# Substitutions in an antibody Fv against ferredoxin

Ferredoxin is a small iron–sulfur protein that carries electrons. The site here spanned its loops around Ile14 and Pro68 and the neighbouring helices bearing Ala18, Ala21, Val22 and Glu62.

Target sequence: MGKYKLEHDRPNCIGCGACAAVCPEFWEMVEDGKSDIKGAPTRSDHWQEAEFDEKDFEGNKEAADACPVNVIHITNKETGEKVI

Starting Fv: VH: DVQLQESGPSLVKPSQTLSLTCSVTGDTIEFPIPSWIRKFPGNRLEYMGYVFNEERIHYNPSLKSRISITRDTSKNQYYLDLNSVTTEDTATYYCANGALEYWGQGTLVTVSA VL: DIVLTQSPATLSVTPGNSVSLSCRASQSVIVLLHWYQQKSHESPRLLIKYASERDSGIPSRFRGRGRGTRFRLSINSVETEDFGMYFCQQLYNNSFTFGGGTKLEIK

Predicted starting complex, target first:
């Protein structure tokens, strides 16, 4: 079973809310009007990252696909493949 | 609250470029980058596009070859250029925030010889 | 391209009664669908975000529901201020297509 890396280019998030609407288990809108990956640590470049397993792939893929500025990225950690 | 106001010519001749300005005032701490939308006679709405920055621009594919959206952040102004217009581009043009929560009052542009 | 079909085109209602407006997408848009109201000589007003979330200040008599290809906007106990045009919009792909609208009128 592979694990996926979920990344959020938060500085460039426009706060549209699509990711939280399609995948509320991972995504929430917060006070500054942007979205967060729930519970994710913030990197020094102000991106956020988290990991998820196969059962959450569809929800996070839908969130990434729905982002109008394409600031959500998913990498397959087993293969190194950038899914989005 | 954010307020948006469209401005520009009300009459444009066929084959010319339609150029409009969206002026944004008020509390801009919320996101949004103004989108352009137009309403044709007969009540049909069409989303046109927006610009976030040079790397994050979105145009409706139906307009991609004719549309340009730019901004001047020092003036809080956003500009729509639509090239090679025809009478089919006659519409009321709106700017709105990215979530389409706040809309300008709209400006009617007529394309006529 | 994603086509949104709104029905009925016109809906006549006596104030106090309830109505339901339909928006059908030609392919799934998940929950990425907004509802707008537009009265004569006014700009569109966002009512419902993402199928079911009321925008700030929208009365609770407006309720949205749906997922996938079928969406509805319900208005319980229609008030005279509710008459006008209603549009749905998909935010799934780059066209951000609007539906053709439903006119809600008195009678």
């Amino acid at each position: 079973m592979g694990k996926y890396k979920l990344e959020h280019d938060r500085p460039n998030c426009i706060g549209c809310g699509a990711c939280a609407a399609v995948c509320p288990e991972f995504w929430e809108m917060v006070e500054d009007g942007k979205s967060d990956i729930k519970g994710a640590p913030t990197r020094s470049d102000h991106w956020q990252e988290a990991e998820f397993d196969e059962k959450d792939f569809e929800g996070n893929k839908e969130a990434a696909d729905a982002c109008p500025v394409n600031v959500i990225h998913i990498t397959n950690k087993e293969t190194g493949e950038k899914v989005i | 609250d954010v307020q948006l106001q469209e401005s520009g010519p009300s009459l444009v001749k066929p084959s010319q470029t339609l150029s409009l300005t969206c002026s944004v005032t008020g509390d801009t701490i919320e996101f949004p980058i103004p989108s352009w939308i137009r309403k044709f006679p007969g009540n049909r709405l069409e989303y046109m596009g927006y610009v976030f920055n040079e790397e994050r621009i979105h145009y409706n594919p139906s307009l991609k070859s004719r549309i340009s959206i730019t901004r001047d952040t020092s003036k809080n102004q956003y500009y729509l250029d639509l090239n090679s217009v025809t009478t089919e581009d006659t519409a009321t043009y709106y700017c709105a925030n990215g979530a389409l929560e706040y809309w300008g009052q709209g400006t009617l542009v007529t394309v006529s010889a | 391209d994603i086509v949104l079909t709104q029905s009925p085109a016109t809906l006549s209602v006596t104030p106090g009664n309830s109505v339901s407006l339909s928006c059908r997408a030609s392919q799934s848009v998940i929950v990425l669908l907004h509802w707008y109201q537009q009265k004569s000589h006014e700009s569109p007003r966002l009512l419902i975000k993402y199928a079911s979330e009321r925008d700030s200040g929208i009365p609770s008599r407006f309720r949205g529901r749906g997922r996938g290809t079928r969406f509805r906007l319900s208005i319980n106990s229609v008030e005279t201020e509710d008459f006008g045009m209603y549009f749905c919009q998909q935010l799934y792909n780059n066209s951000f297509t609007f539906g053709g609208g439903t006119k809600l009128e008195i009678k």

Binder residues are marked HC (heavy chain) or LC (light chain), numbered sequentially along each; unmarked residues belong to ferredoxin. All structures and binding effects here were computed, not measured.

## Step 1: HC Phe31 to Ile, HC Arg56 to Ser, LC Leu32 to Lys, LC Tyr50 to Ser

HC Phe31 lay against Ile14 and Gly15, while HC Arg56 formed a salt bridge with Asp9 and touched Asn12 and Val69. LC Leu32 met Ala18, Val22 and Ala66, and LC Tyr50 hydrogen-bonded to the Cys16 and Ala18 backbone.

Predicted affinity after these substitutions was greatly reduced, and no reliable pose emerged. Putting a charge against nonpolar residues and removing aromatic rings could each have contributed.

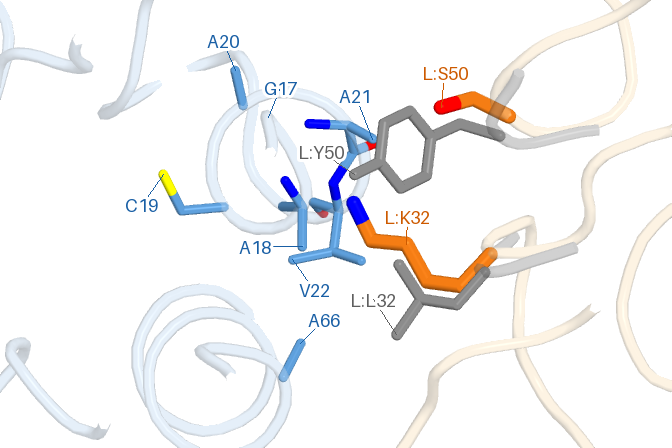
LC Leu32 to Lys and LC Tyr50 to Ser, overlaid on the earlier pose near Ala18, Ala21 and Val22, with old side chains gray, new ones orange and target residues blue. Here and below, any dashes link polar atoms that lie close in one sampled model; the discussion ignores those that don't recur across predictions.

## Step 2: HC Arg56 to Val

Besides pairing with Asp9, this CDR-H2 arginine hydrogen-bonded to the Val69 backbone.

For predicted binding, the substitution was about neutral, and the start remained the running best. Valine kept the packing on Asn12 and Val69 without either polar interaction, suggesting that the salt bridge added little on balance.

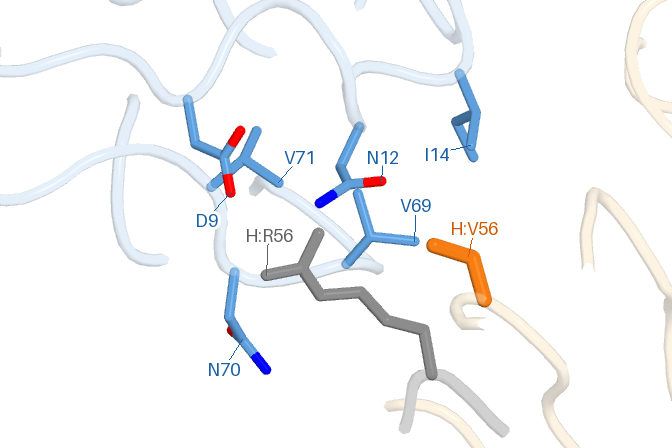
HC Arg56 to Val beside Asp9, Asn12 and Val69.

## Step 3: LC Ile30 to His, LC Tyr50 to Ser

LC Ile30, in CDR-L1, rested on Val22 and Glu62. LC Tyr50, in CDR-L2, covered Cys16, Gly17, Ala18 and Ala21.

With both substitutions, the complex was expected to form far less readily, and its pose was uncertain. Serine is probably too short to replace the tyrosine's contacts, though the histidine may share the blame.

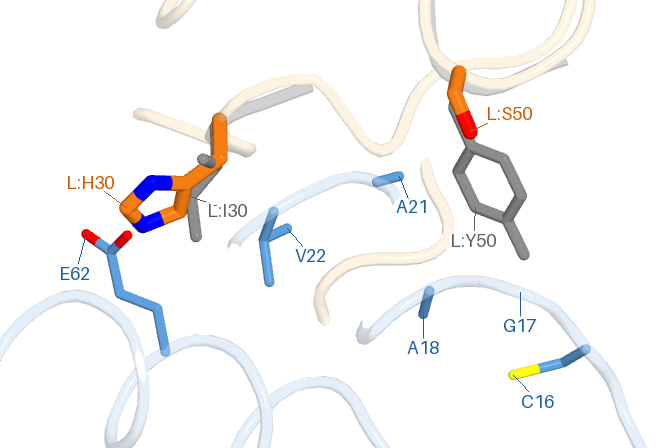
LC Ile30 to His and LC Tyr50 to Ser, overlaid on the earlier pose near Cys16, Ala18, Val22 and Glu62.

## Step 4: LC Ile30 to Thr, LC Phe96 to Tyr

LC Ile30 packed against Val22 and Glu62, whereas LC Phe96, in CDR-L3, only grazed Pro68.

In silico, this variant's affinity was on par with the running best, and it was not kept. Threonine made only faint contact with Val22 and Glu62, tyrosine still grazed Pro68, and HC Phe31 lost Ile14. Close packing at LC position 30 seemed dispensable in this combination.

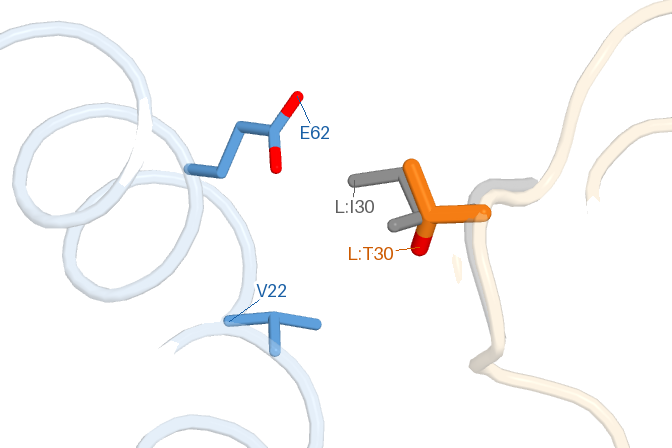
LC Ile30 to Thr beside Val22 and Glu62.

## Step 5: HC Glu30 to Asn, LC Glu53 to Gln

Neither glutamate, in CDR-H1 and CDR-L2 respectively, touched the target consistently.

Tighter binding was computed for the pair, which became the running best. HC Asn30 stayed clear of the target and LC Gln53 merely brushed Ala21, so contacts explained little. Shedding negative charge may have eased the approach to an acidic protein.

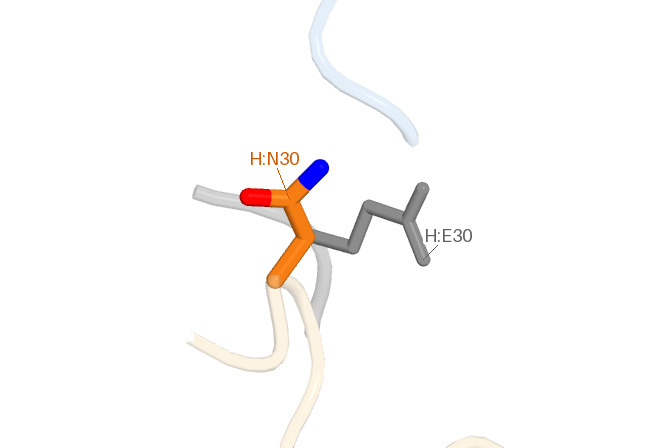
HC Glu30 to Asn, with no target residue close enough to draw.

## Step 6: HC Phe31 to Asp, HC Asn53 to Met, HC Arg56 to Lys, LC Val31 to Tyr

In the new running best, HC Phe31 touched Ile14, HC Arg56 bonded to the Val69 backbone, and LC Val31 sat on Ala21 and Val22. HC Asn53 had no stable partner.

Modelled affinity after these substitutions fell sharply, leaving no dependable pose. Aspartate may have been a poor neighbour for the nonpolar Ile14, or tyrosine too large against the helix.

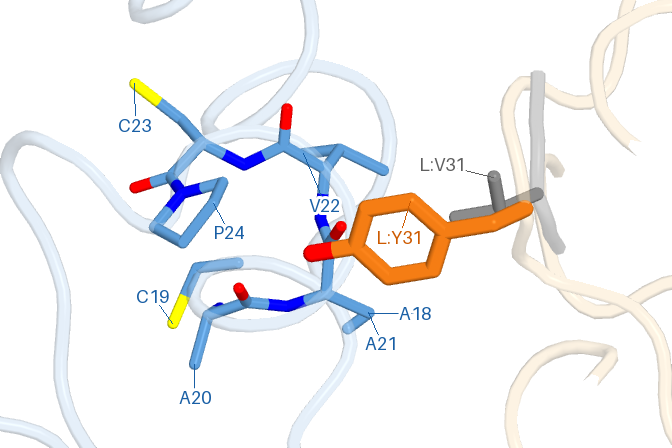
LC Val31 to Tyr, overlaid on the earlier pose near Ala21 and Val22.

## Step 7: HC Tyr50 to Lys, HC Phe52 to Tyr, LC Ile30 to Arg, LC Tyr50 to Trp

HC Tyr50 hydrogen-bonded to the Pro68 backbone, and HC Phe52 lay on Ile14 and Val69. LC Ile30 still met Val22 and Glu62, and LC Tyr50 the stretch from Cys16 to Ala21.

For predicted binding, the set was strongly detrimental, and the Fv could not be placed with confidence. Both tyrosines lost their hydroxyls, and presumably their backbone bonds, but no single cause could be isolated.

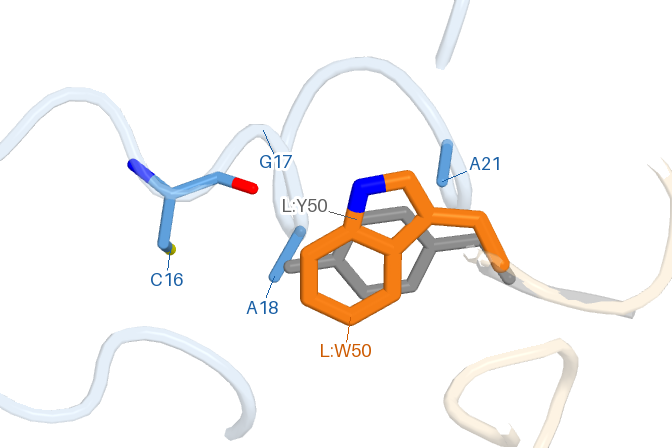
LC Tyr50 to Trp, overlaid on the earlier pose near Cys16, Gly17, Ala18 and Ala21.

## Step 8: HC Phe31 to Ile, HC Phe52 to Arg

Both phenylalanines touched Ile14, and HC Phe52 also reached Val69.

With these substitutions, the complex was predicted to form much less readily, with no convincing pose. Arginine plausibly suited this hydrophobic patch poorly, although the isoleucine's part remained unknown.

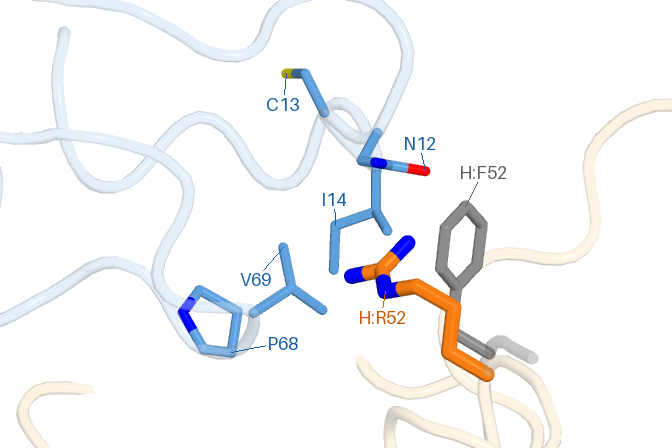
HC Phe52 to Arg, overlaid on the earlier pose near Asn12, Ile14 and Val69.

## Step 9: HC Tyr50 to Arg, LC Ile30 to Tyr, LC Val31 to Gln, LC Tyr50 to Thr

The two tyrosines bonded to the target's backbone, while LC Ile30 and LC Val31 flanked Val22.

In silico, affinity declined steeply relative to the running best, and the pose was unresolved. Disturbing the contacts of both chains at once probably left too little to hold the Fv in place.

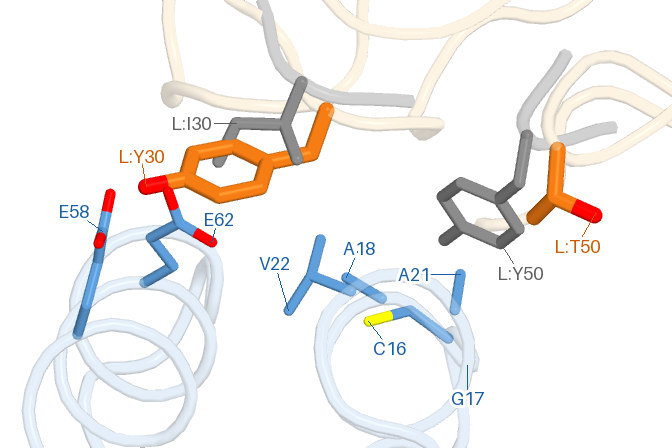
LC Tyr50 to Thr and LC Ile30 to Tyr, overlaid on the earlier pose near Ala18, Ala21, Val22 and Glu62.

## Step 10: HC Pro32 to Leu, HC Gly98 to Asn, HC Ala99 to Val, LC Asn94 to Lys

None of these residues, spread over CDR-H1, CDR-H3 and CDR-L3, made lasting contact with the target.

Tighter binding was computed for this set, and all four were carried forward. HC Val99 packed against Cys16, HC Asn98 brushed Ile14, and HC Leu32 remained out of contact. LC Lys94 hydrogen-bonded to the Asp65 backbone and lay against Pro68. Longer side chains apparently extended the interface, though the credit could not be divided.

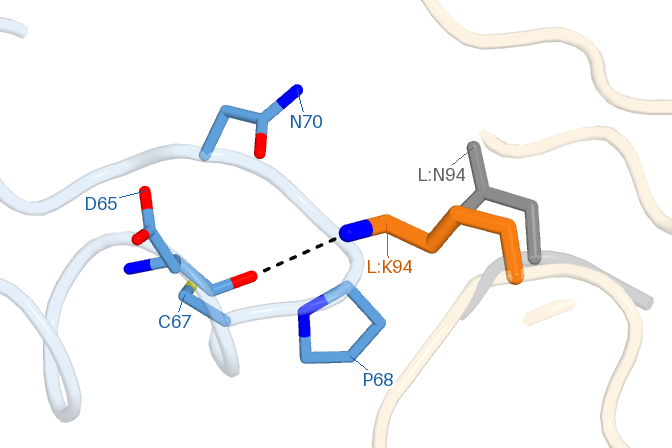
LC Asn94 to Lys beside Asp65, Cys67, Pro68 and Asn70.

## Step 11: HC Arg56 to Asn

The arginine now packed against Val69 and bonded to the backbone of Val69 and Asn70.

Predicted affinity after this substitution improved, making it the running best. Asparagine kept both Val69 interactions and hydrogen-bonded to Asn70. A compact amide may satisfy this loop with less flexibility to give up than arginine, while offering bonds that valine could not.

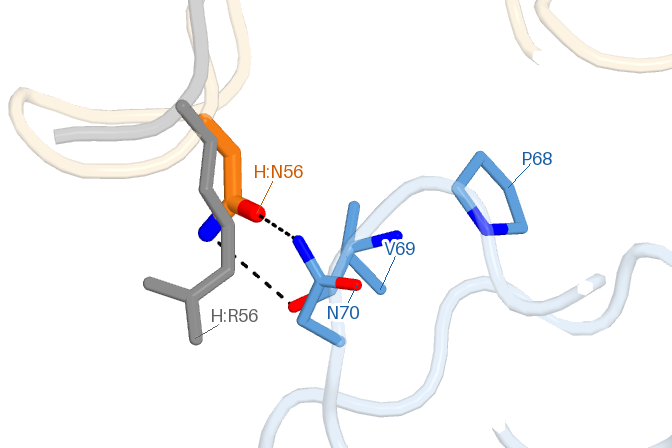
HC Arg56 to Asn beside Pro68, Val69 and Asn70.

## Step 12: HC Phe52 to Trp, LC Ile30 to Leu, LC Leu32 to Tyr, LC Tyr92 to Ser

HC Phe52 covered Asn12, Ile14 and Val69. LC Ile30 met Val22 and Glu62, LC Leu32 met Ala18 and Val22, and LC Tyr92 had no regular contact.

For modelled binding, the combination was highly detrimental, and no trustworthy pose was found. The bulkier tryptophan and tyrosine may have crowded already occupied space.

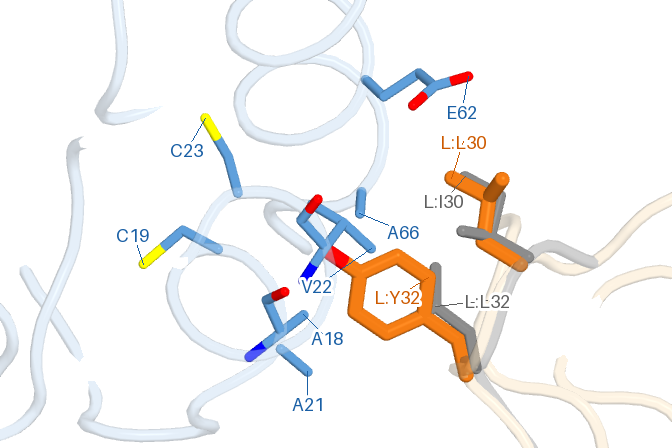
LC Leu32 to Tyr and LC Ile30 to Leu, overlaid on the earlier pose near Ala18, Val22 and Glu62.

## Step 13: LC Tyr50 to Val

This tyrosine lay across Gly17, Ala18 and Ala21 and bonded to the Cys16 and Ala18 backbone.

With valine there, the complex was expected to form far less readily. Only the Ala21 contact survived at this position, and HC Phe52 lost Ile14. Small target residues leave backbone exposed here, which likely rewards a flat ring with a hydroxyl. That would also fit the setbacks in sets containing serine, threonine or tryptophan at this position.

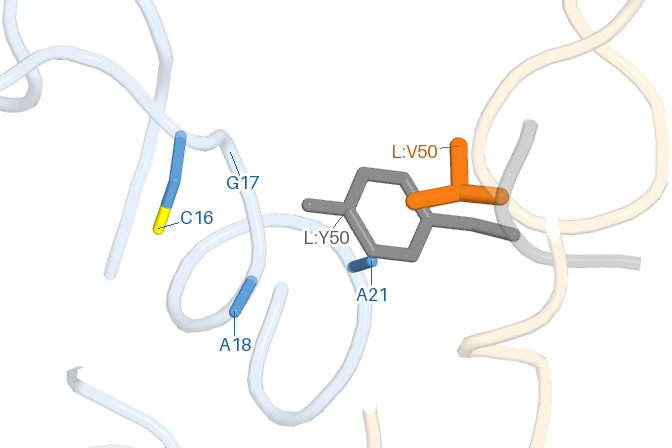
LC Tyr50 to Val beside Cys16, Gly17, Ala18 and Ala21.

## Step 14: HC Asn98 to Tyr, LC Leu32 to Phe

HC Asn98 rested on Ile14, and LC Leu32 on Ala18 and Val22.

In silico, affinity dropped far below that of the running best. Yet both rings kept the old contacts, with HC Tyr98 adding Cys16 and Pro68, and LC Phe32 adding Ala66. The contacts did not explain the loss; strain from the added bulk was one possibility.

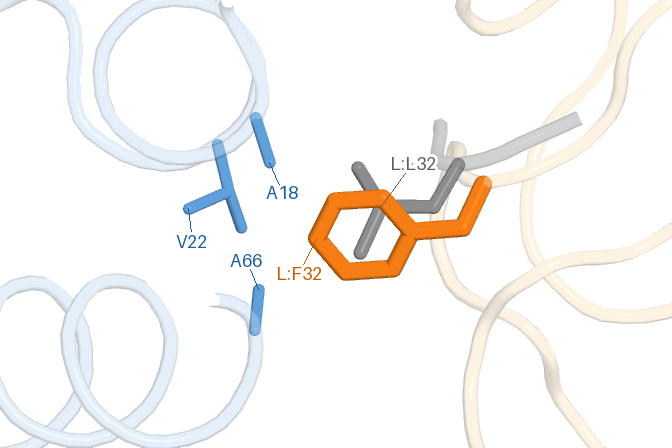
LC Leu32 to Phe beside Ala18, Val22 and Ala66.

## Step 15: HC Tyr50 to Arg

This CDR-H2 tyrosine packed against Pro68 and hydrogen-bonded to its backbone.

Weaker binding was computed for the substitution. Arginine scarcely reached Pro68, and LC Lys94 traded its Asp65 backbone bond for one to Asn70. A flexible, charged side chain probably could not reproduce the ring's fit against proline.

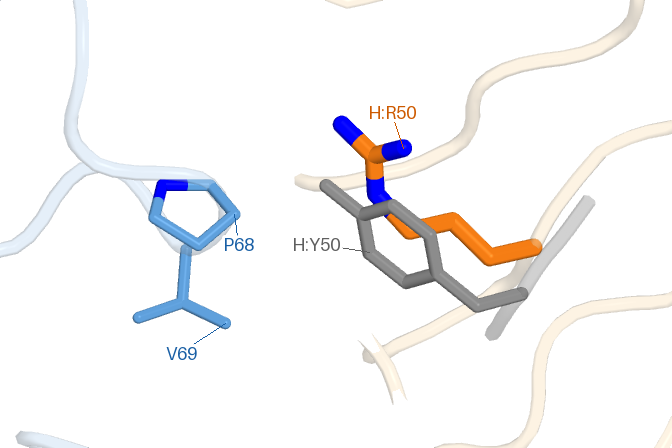
HC Tyr50 to Arg beside Pro68 and Val69.

## What this ferredoxin site wants

The best design came from step 11 and was predicted to bind far better than the start, with a confidently modelled interface. It carried HC Asn30, HC Leu32, HC Asn56, HC Asn98, HC Val99, LC Gln53 and LC Lys94.

Final Fv: VH: DVQLQESGPSLVKPSQTLSLTCSVTGDTINFLIPSWIRKFPGNRLEYMGYVFNEENIHYNPSLKSRISITRDTSKNQYYLDLNSVTTEDTATYYCANNVLEYWGQGTLVTVSA VL: DIVLTQSPATLSVTPGNSVSLSCRASQSVIVLLHWYQQKSHESPRLLIKYASQRDSGIPSRFRGRGRGTRFRLSINSVETEDFGMYFCQQLYNKSFTFGGGTKLEIK

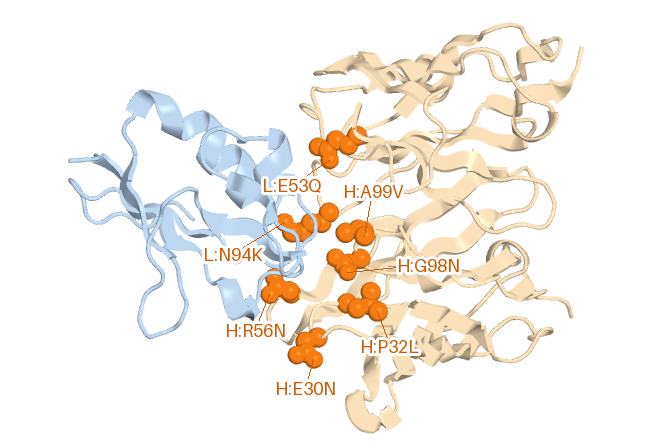
The final complex, with ferredoxin pale blue, the Fv pale orange and side chains that differ from the start as orange spheres.

The predictions favored a ring and hydroxyl at both LC Tyr50, over the Cys16 to Ala21 stretch, and HC Tyr50, against Pro68. They also favored a compact amide at HC position 56, beside Val69 and Asn70. Single substitutions supported each of these preferences.

Evidence from grouped substitutions was less certain. It favored nonpolar packing by HC Phe52 on Ile14 and Val69, HC Val99 on Cys16, and LC Val31 and LC Leu32 on the Ala18 to Val22 helix. It also favored LC Lys94, which reached the Asp65 and Cys67 backbone, and neutral amides in place of the two peripheral glutamates.

Above all, the predictions argued against shrinking LC Tyr50 or replacing HC Tyr50 with arginine. More tentatively, they disfavored charges on the nonpolar patches and bulky rings at LC position 32 or HC position 98, even when those rings touched more of the target.